The starting design was a 75-residue minibinder with three helices, modelled against flavodoxin from Actinomycetes.

Target sequence: MARILVAHGSKRGSTAEIAEWIGETLRDDGHHVDVTAAKDARDVRGYEVVILGGALYAGVWHKDARRFARRHAEALRACSLWLFSSGPLDRTASEKDIPPVRGVAAWMSRLEAAGHATFGGRLDPEQRGIVASSLAKRMAGDHRDREQITAWAKDVSAQSG

Starting sequence: GDDDDDAAREAAKASIKEKGEAFVSKLDSGEPVDPAAVKALKKQLRKFFKENPDDDDDDFTEDPSILLEFLEKNQ

Binder helices 1 and 3 lay against a target helix carrying V131, L135 and R138. Helix 2 touched target A58, and the acidic loop after it faced target K63, R66 and R67. All structures and outcomes here are computed predictions, untested by experiment. Mutations always refer to the binder, and the parent sequence is the best design up to that point.

The first candidate combined V24F, F49D and I66L. V24 had rested on target V131, S134 and L135, F49 on target A58, and I66 on target L123, Q127, A132 and L135. Predicted binding was greatly reduced. No reliable pose emerged, so crowding at 24 and a misplaced charge at 49 are only possible explanations.

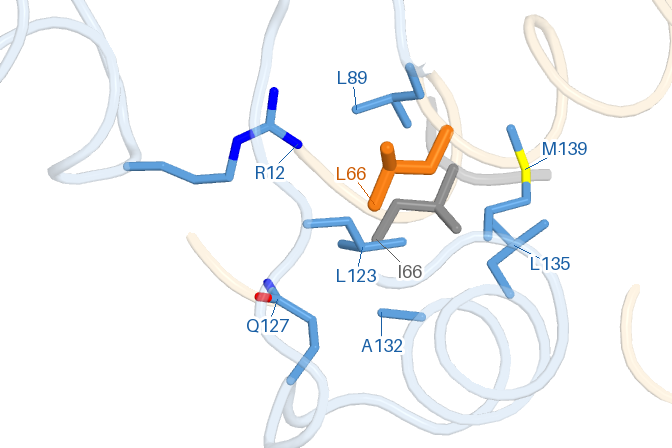
I66L near target L123, A132 and L135, with the old side chain gray, the new one orange and target residues blue. Here and below, any dashes link polar atoms that lie close in one sampled model; the description keeps to bonds found in a majority of the models.

Next came D63E, P64Y and F70Y in helix 3. D63 had paired with target K11 and R12, P64 had no stable contact, and F70 lay against target L135, R138 and M139. Predicted binding improved, and this became the parent sequence. E63 hydrogen-bonded to the backbone of target I130, V131 and A132, Y64 met target V131, and Y70 kept the old ring's partners. The longer acid plausibly capped the start of the target helix, though no mutation was tested alone.

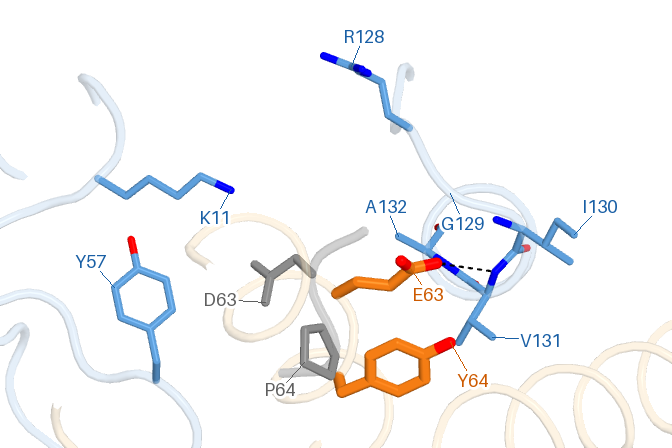
D63E and P64Y with target K11, I130, V131 and A132.

D56E, T61Q and E69F followed. Loop residue D56 had grazed target K63, T61 touched target Y57, and E69 contacted target L89 and M139, close to the target's acidic D90. This candidate improved predicted binding and became the parent sequence. E56 formed a salt bridge with target R67, Q61 only brushed target Y57, and F69 covered target P88, L89, D90 and M139. Longer reach at 56 and relief of repulsion at 69 may both have helped.

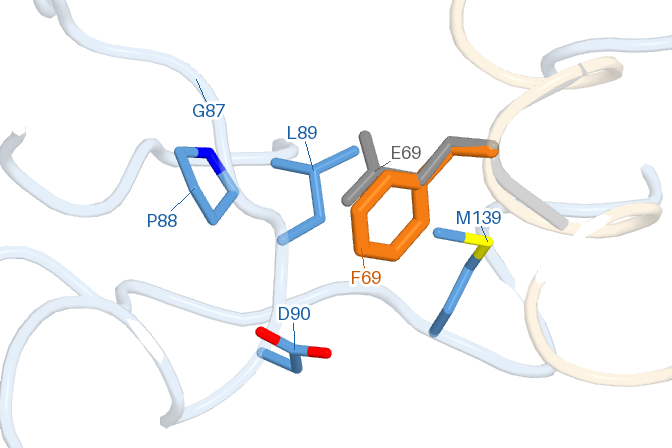
E69F with target P88, L89, D90 and M139.

D4E and K39A changed residues without steady contacts, while Q61I changed one grazing target Y57. Predicted binding was essentially unchanged, so the parent sequence stayed. I61 settled against that tyrosine, apparently adding little.

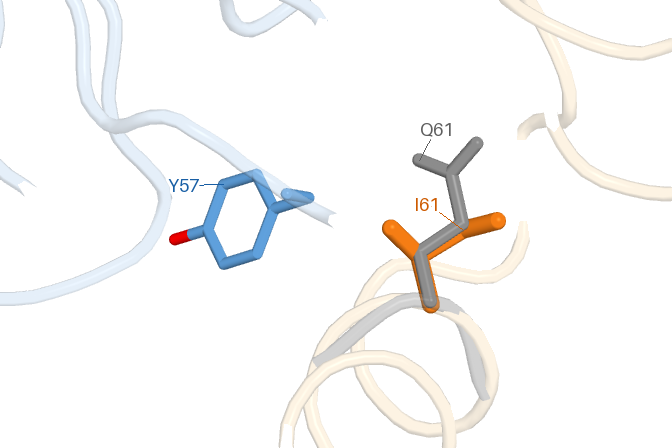
Q61I beside target Y57.

F49Y, L68Q and Y70A replaced two neighbours of target A58 and the ring lying on target L135, R138 and M139. The result was a large reduction in predicted binding. Y49 and Q68 still touched target A58, but A70 fell short of target R138. That loss, or added polarity beside the target alanine, could be responsible.

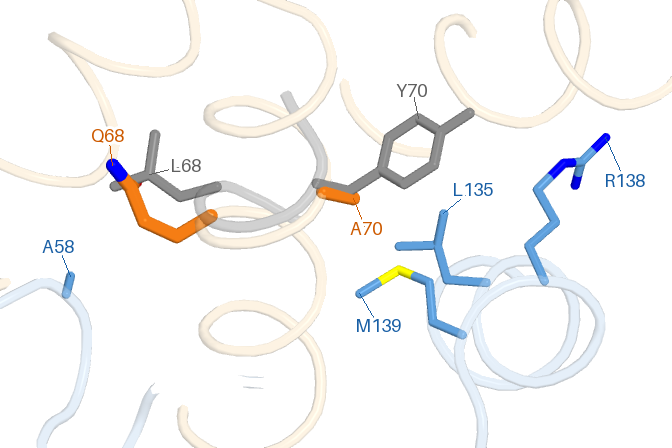
Y70A and L68Q with target A58, L135, R138 and M139.

Another candidate carried E21Y, D58Y and D59E. E21 had touched target I130, while D58 and D59 paired with target K63 and K11, respectively. Predicted binding was reduced. Y21 added contact with target V131, but Y58 made no salt bridge and E59 turned to target R128. Giving up both lysine pairings may have outweighed the extra packing.

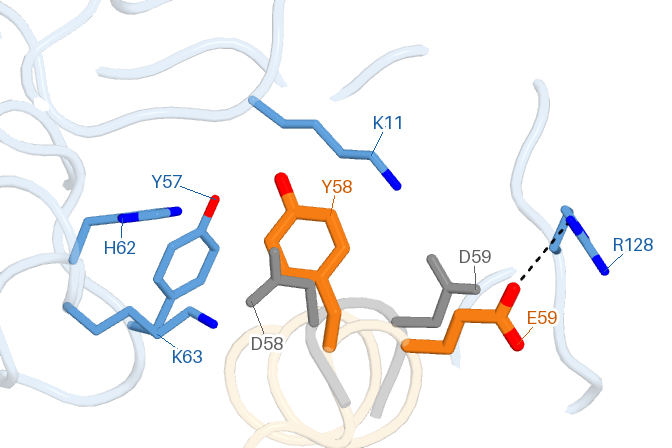
D58Y and D59E with target K11, K63 and R128.

P53S, D58E and Y64D altered a backbone partner of target R66, the acid beside target K11 and K63, and the ring on target V131. Together they reduced predicted binding. S53 and E58 kept their partners and added hydrogen bonds, but D64 lost steady contact and E63 lost its bond to target I130, which suggests the missing ring mattered.

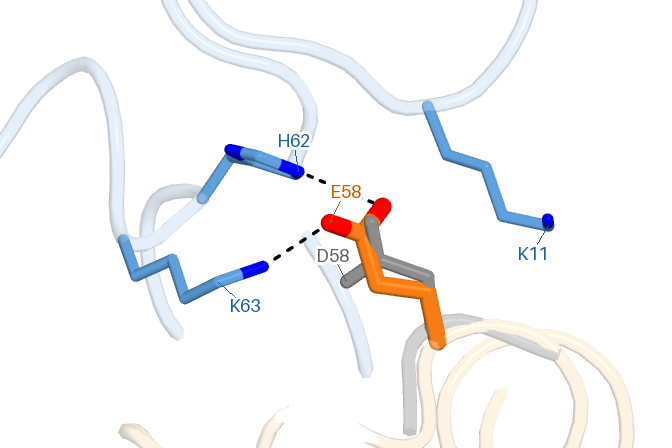
D58E with target K11, H62 and K63.

G20A, at a helix 1 glycine skimming target V131, came with P53E and D58S, at the partners of target R66 and K63. Predicted binding stayed about level, and the parent sequence was kept. A20 packed against target V131 and E53 paired with target R102, perhaps offsetting the lost salt bridges to target K63 and R66.

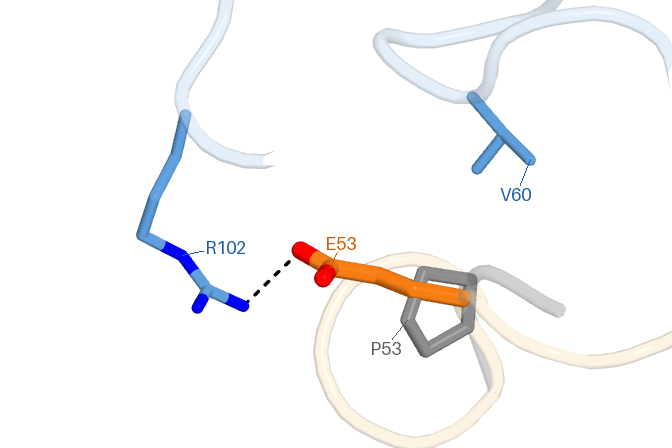
P53E with target V60 and R102, the old binder overlaid on the new pose.

G20F, D28Y and F49V were tried together. G20 had skimmed target V131, D28 bonded to target S134 and R138, and F49 rested on target A58. Predicted binding fell sharply. Y28 lost both polar bonds and V49 scarcely reached the target. F20 met target V131 while V24 lost target V131 and L135, as though the new ring had propped helix 1 away.

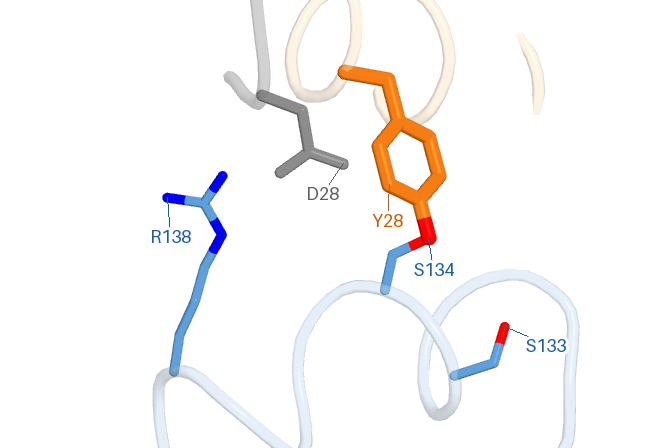
D28Y with target S134 and R138.

Of the residues changed by S29K, V33L and S65G, only S65 had steady contacts, with target Y57 and A58. There was no clear change in predicted binding, and the mutations were not kept. G65 hardly touched either residue, suggesting the serine side chain was dispensable.

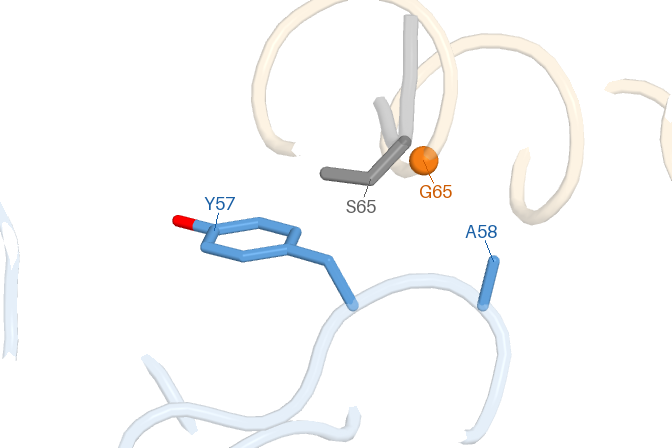
S65G with target Y57 and A58.

E62K, Y64W and L68F all fell in helix 3. E62 had paired with target K11 and R12, Y64 lay on target V131, and L68 grazed target A58. Predicted binding was reduced. Both new rings packed against the same partners, whereas K62 lost both salt bridges, making charge reversal the likeliest cause.

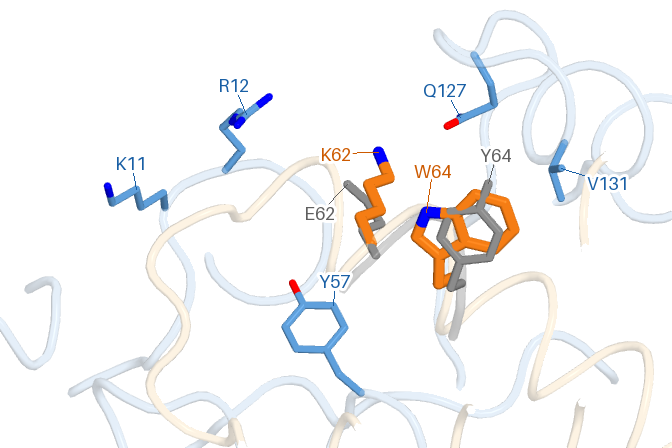
E62K and Y64W with target K11, R12 and V131.

G20L, D54K and Y70W replaced the glycine near target V131, the acid paired with target R66, and the ring on target L135, R138 and M139. A large drop in predicted binding followed. K54 had no stable partner, W70 missed target R138, and L20 met target I130 and V131 as V24 lost target L135. Bulk at 20 and a positive charge facing arginine may both have contributed.

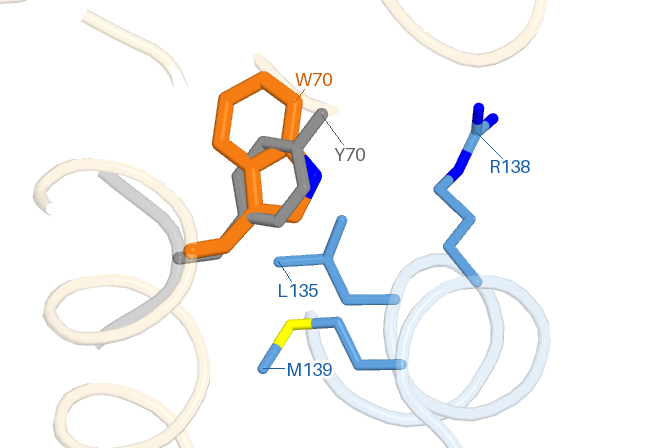
Y70W with target L135, R138 and M139.

E18A, at a position without steady contact, accompanied the reversions E56D and F69E. E56 had paired with target R67, and F69 covered target P88 to D90 and M139. Predicted binding declined. D56 lost the salt bridge and E69 again sat near target D90, supporting the earlier interpretation without separating the two effects.

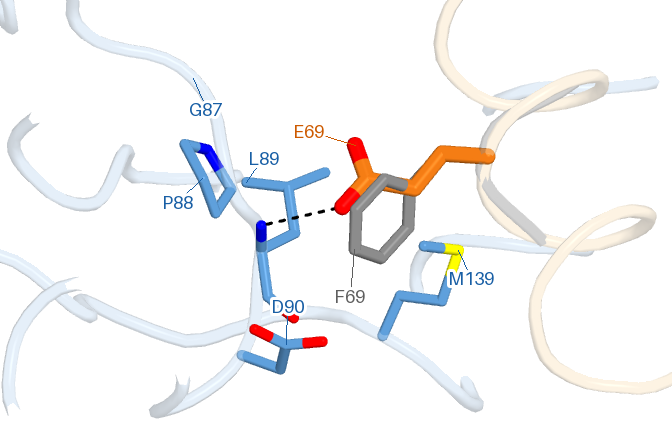
F69E with target P88, L89, D90 and M139.

E56D was also combined with S25E and Y64V. S25 had no steady partner, E56 reached target K63 and R67, and Y64 touched target V131. This reduced predicted binding. D56 only grazed its partners, V64 lost contact, and E63 lost its bond to target I130, so the shorter side chains probably lacked reach.

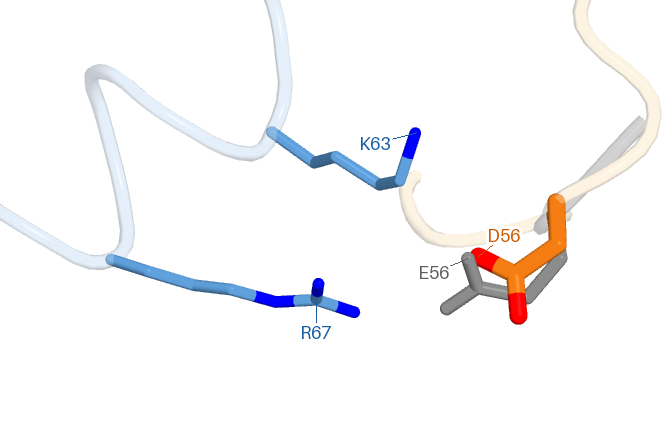
E56D with target K63 and R67.

L27Y, P53Q and Y70D changed two residues resting on target R138 and the proline bonded to target R66. Predicted binding was about the same, leaving the parent sequence in place. Y27 still touched target R138, and Q53 kept the backbone bond. D70 took over the salt bridge to that R138 from binder D28, which may explain why losing the ring was tolerated.

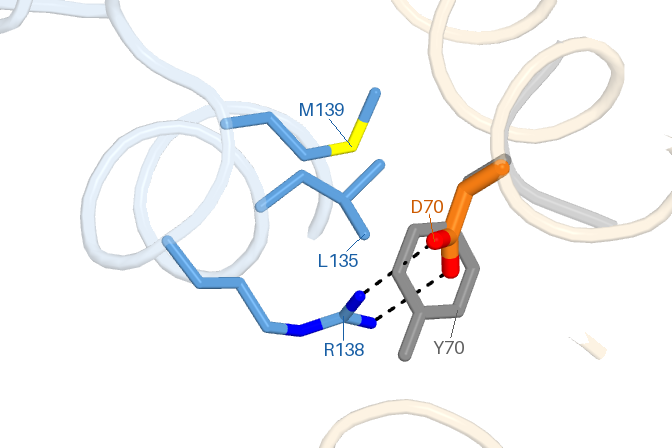
Y70D with target L135, R138 and M139.

D54S, D58E and Y70E altered the acids paired with target R66 and K63 and the ring against target R138. Predicted binding was reduced. E58 kept its salt bridge, but S54 offered target R66 only a hydrogen bond and E70 did not engage target R138. Weaker contact with either arginine could account for this.

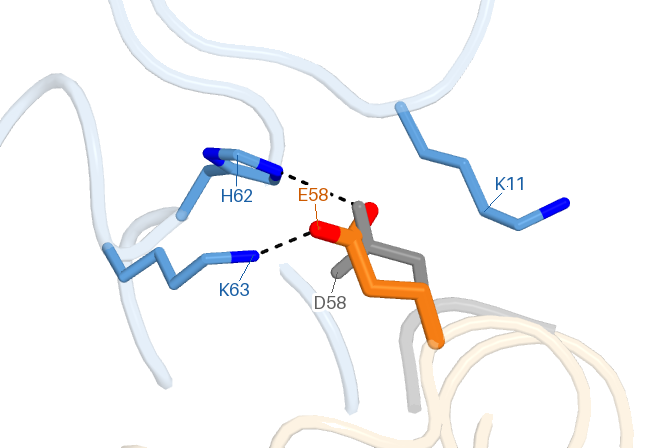
D58E among target K11, H62 and K63.

D59N, E62K and I66S replaced the acids facing target K11 and R12 and the isoleucine on target L123 and L135. They lowered predicted binding. The salt bridges vanished and S66 only skimmed its nonpolar surroundings, so lost charge pairing and lost packing were both plausible causes.

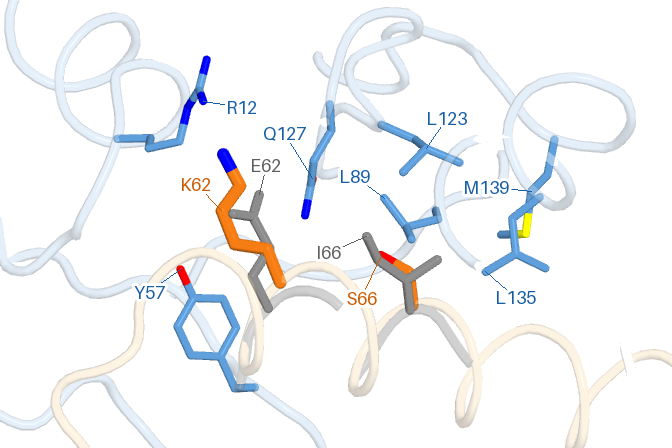
E62K and I66S with target R12, Y57, L123 and L135.

D4E, D55I and D58A changed, in turn, a residue without steady contact, one grazing target K63, and one paired with it. Predicted binding was effectively unchanged, and the parent sequence stood. The backbone of I55 bonded to target R66, while the new alanine gave up a salt bridge that was apparently not essential.

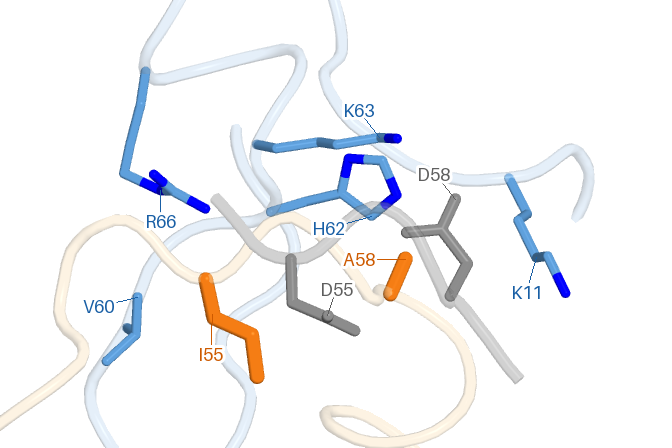
D58A and D55I with target H62, K63 and R66.

The best design was the third candidate, carrying D56E, T61Q, D63E, P64Y, E69F and F70Y. Its predicted binding was greatly improved over the start, and its interface was modelled with confidence.

Final sequence: GDDDDDAAREAAKASIKEKGEAFVSKLDSGEPVDPAAVKALKKQLRKFFKENPDDEDDDFQEEYSILLFYLEKNQ

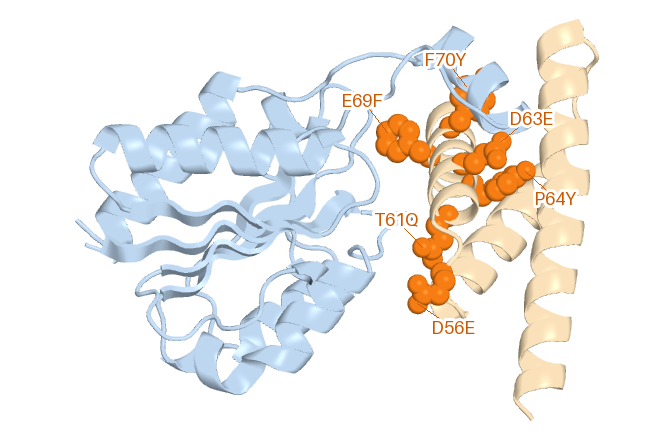
The final complex, with the target pale blue, the binder pale orange and side chains that differ from the start as orange spheres.

Since mutations came in groups, preferences at single positions remain inferences. The predictions favored a nonpolar core of binder V24, I66 and L67 around target V131 and L135, with F49 on target A58 and F69 on the target's P88 to D90 loop. They favored E63 at the start of the target helix, Y64 beside it, and a residue at 70 that engaged target R138, as tyrosine and aspartate did. Around this core they favored acids: D28 for target R138, D54 and the longer E56 for target R66 and R67, and D59 and E62 for target K11 and R12. Binder positions 53, 61 and 65 tolerated change, and 58 accepted small residues. Predicted binding was reduced in candidates with bulk at 20 or 24, lysine at 54 or 62, glutamate at 69, short side chains at 64, or a replacement for F49 or I66.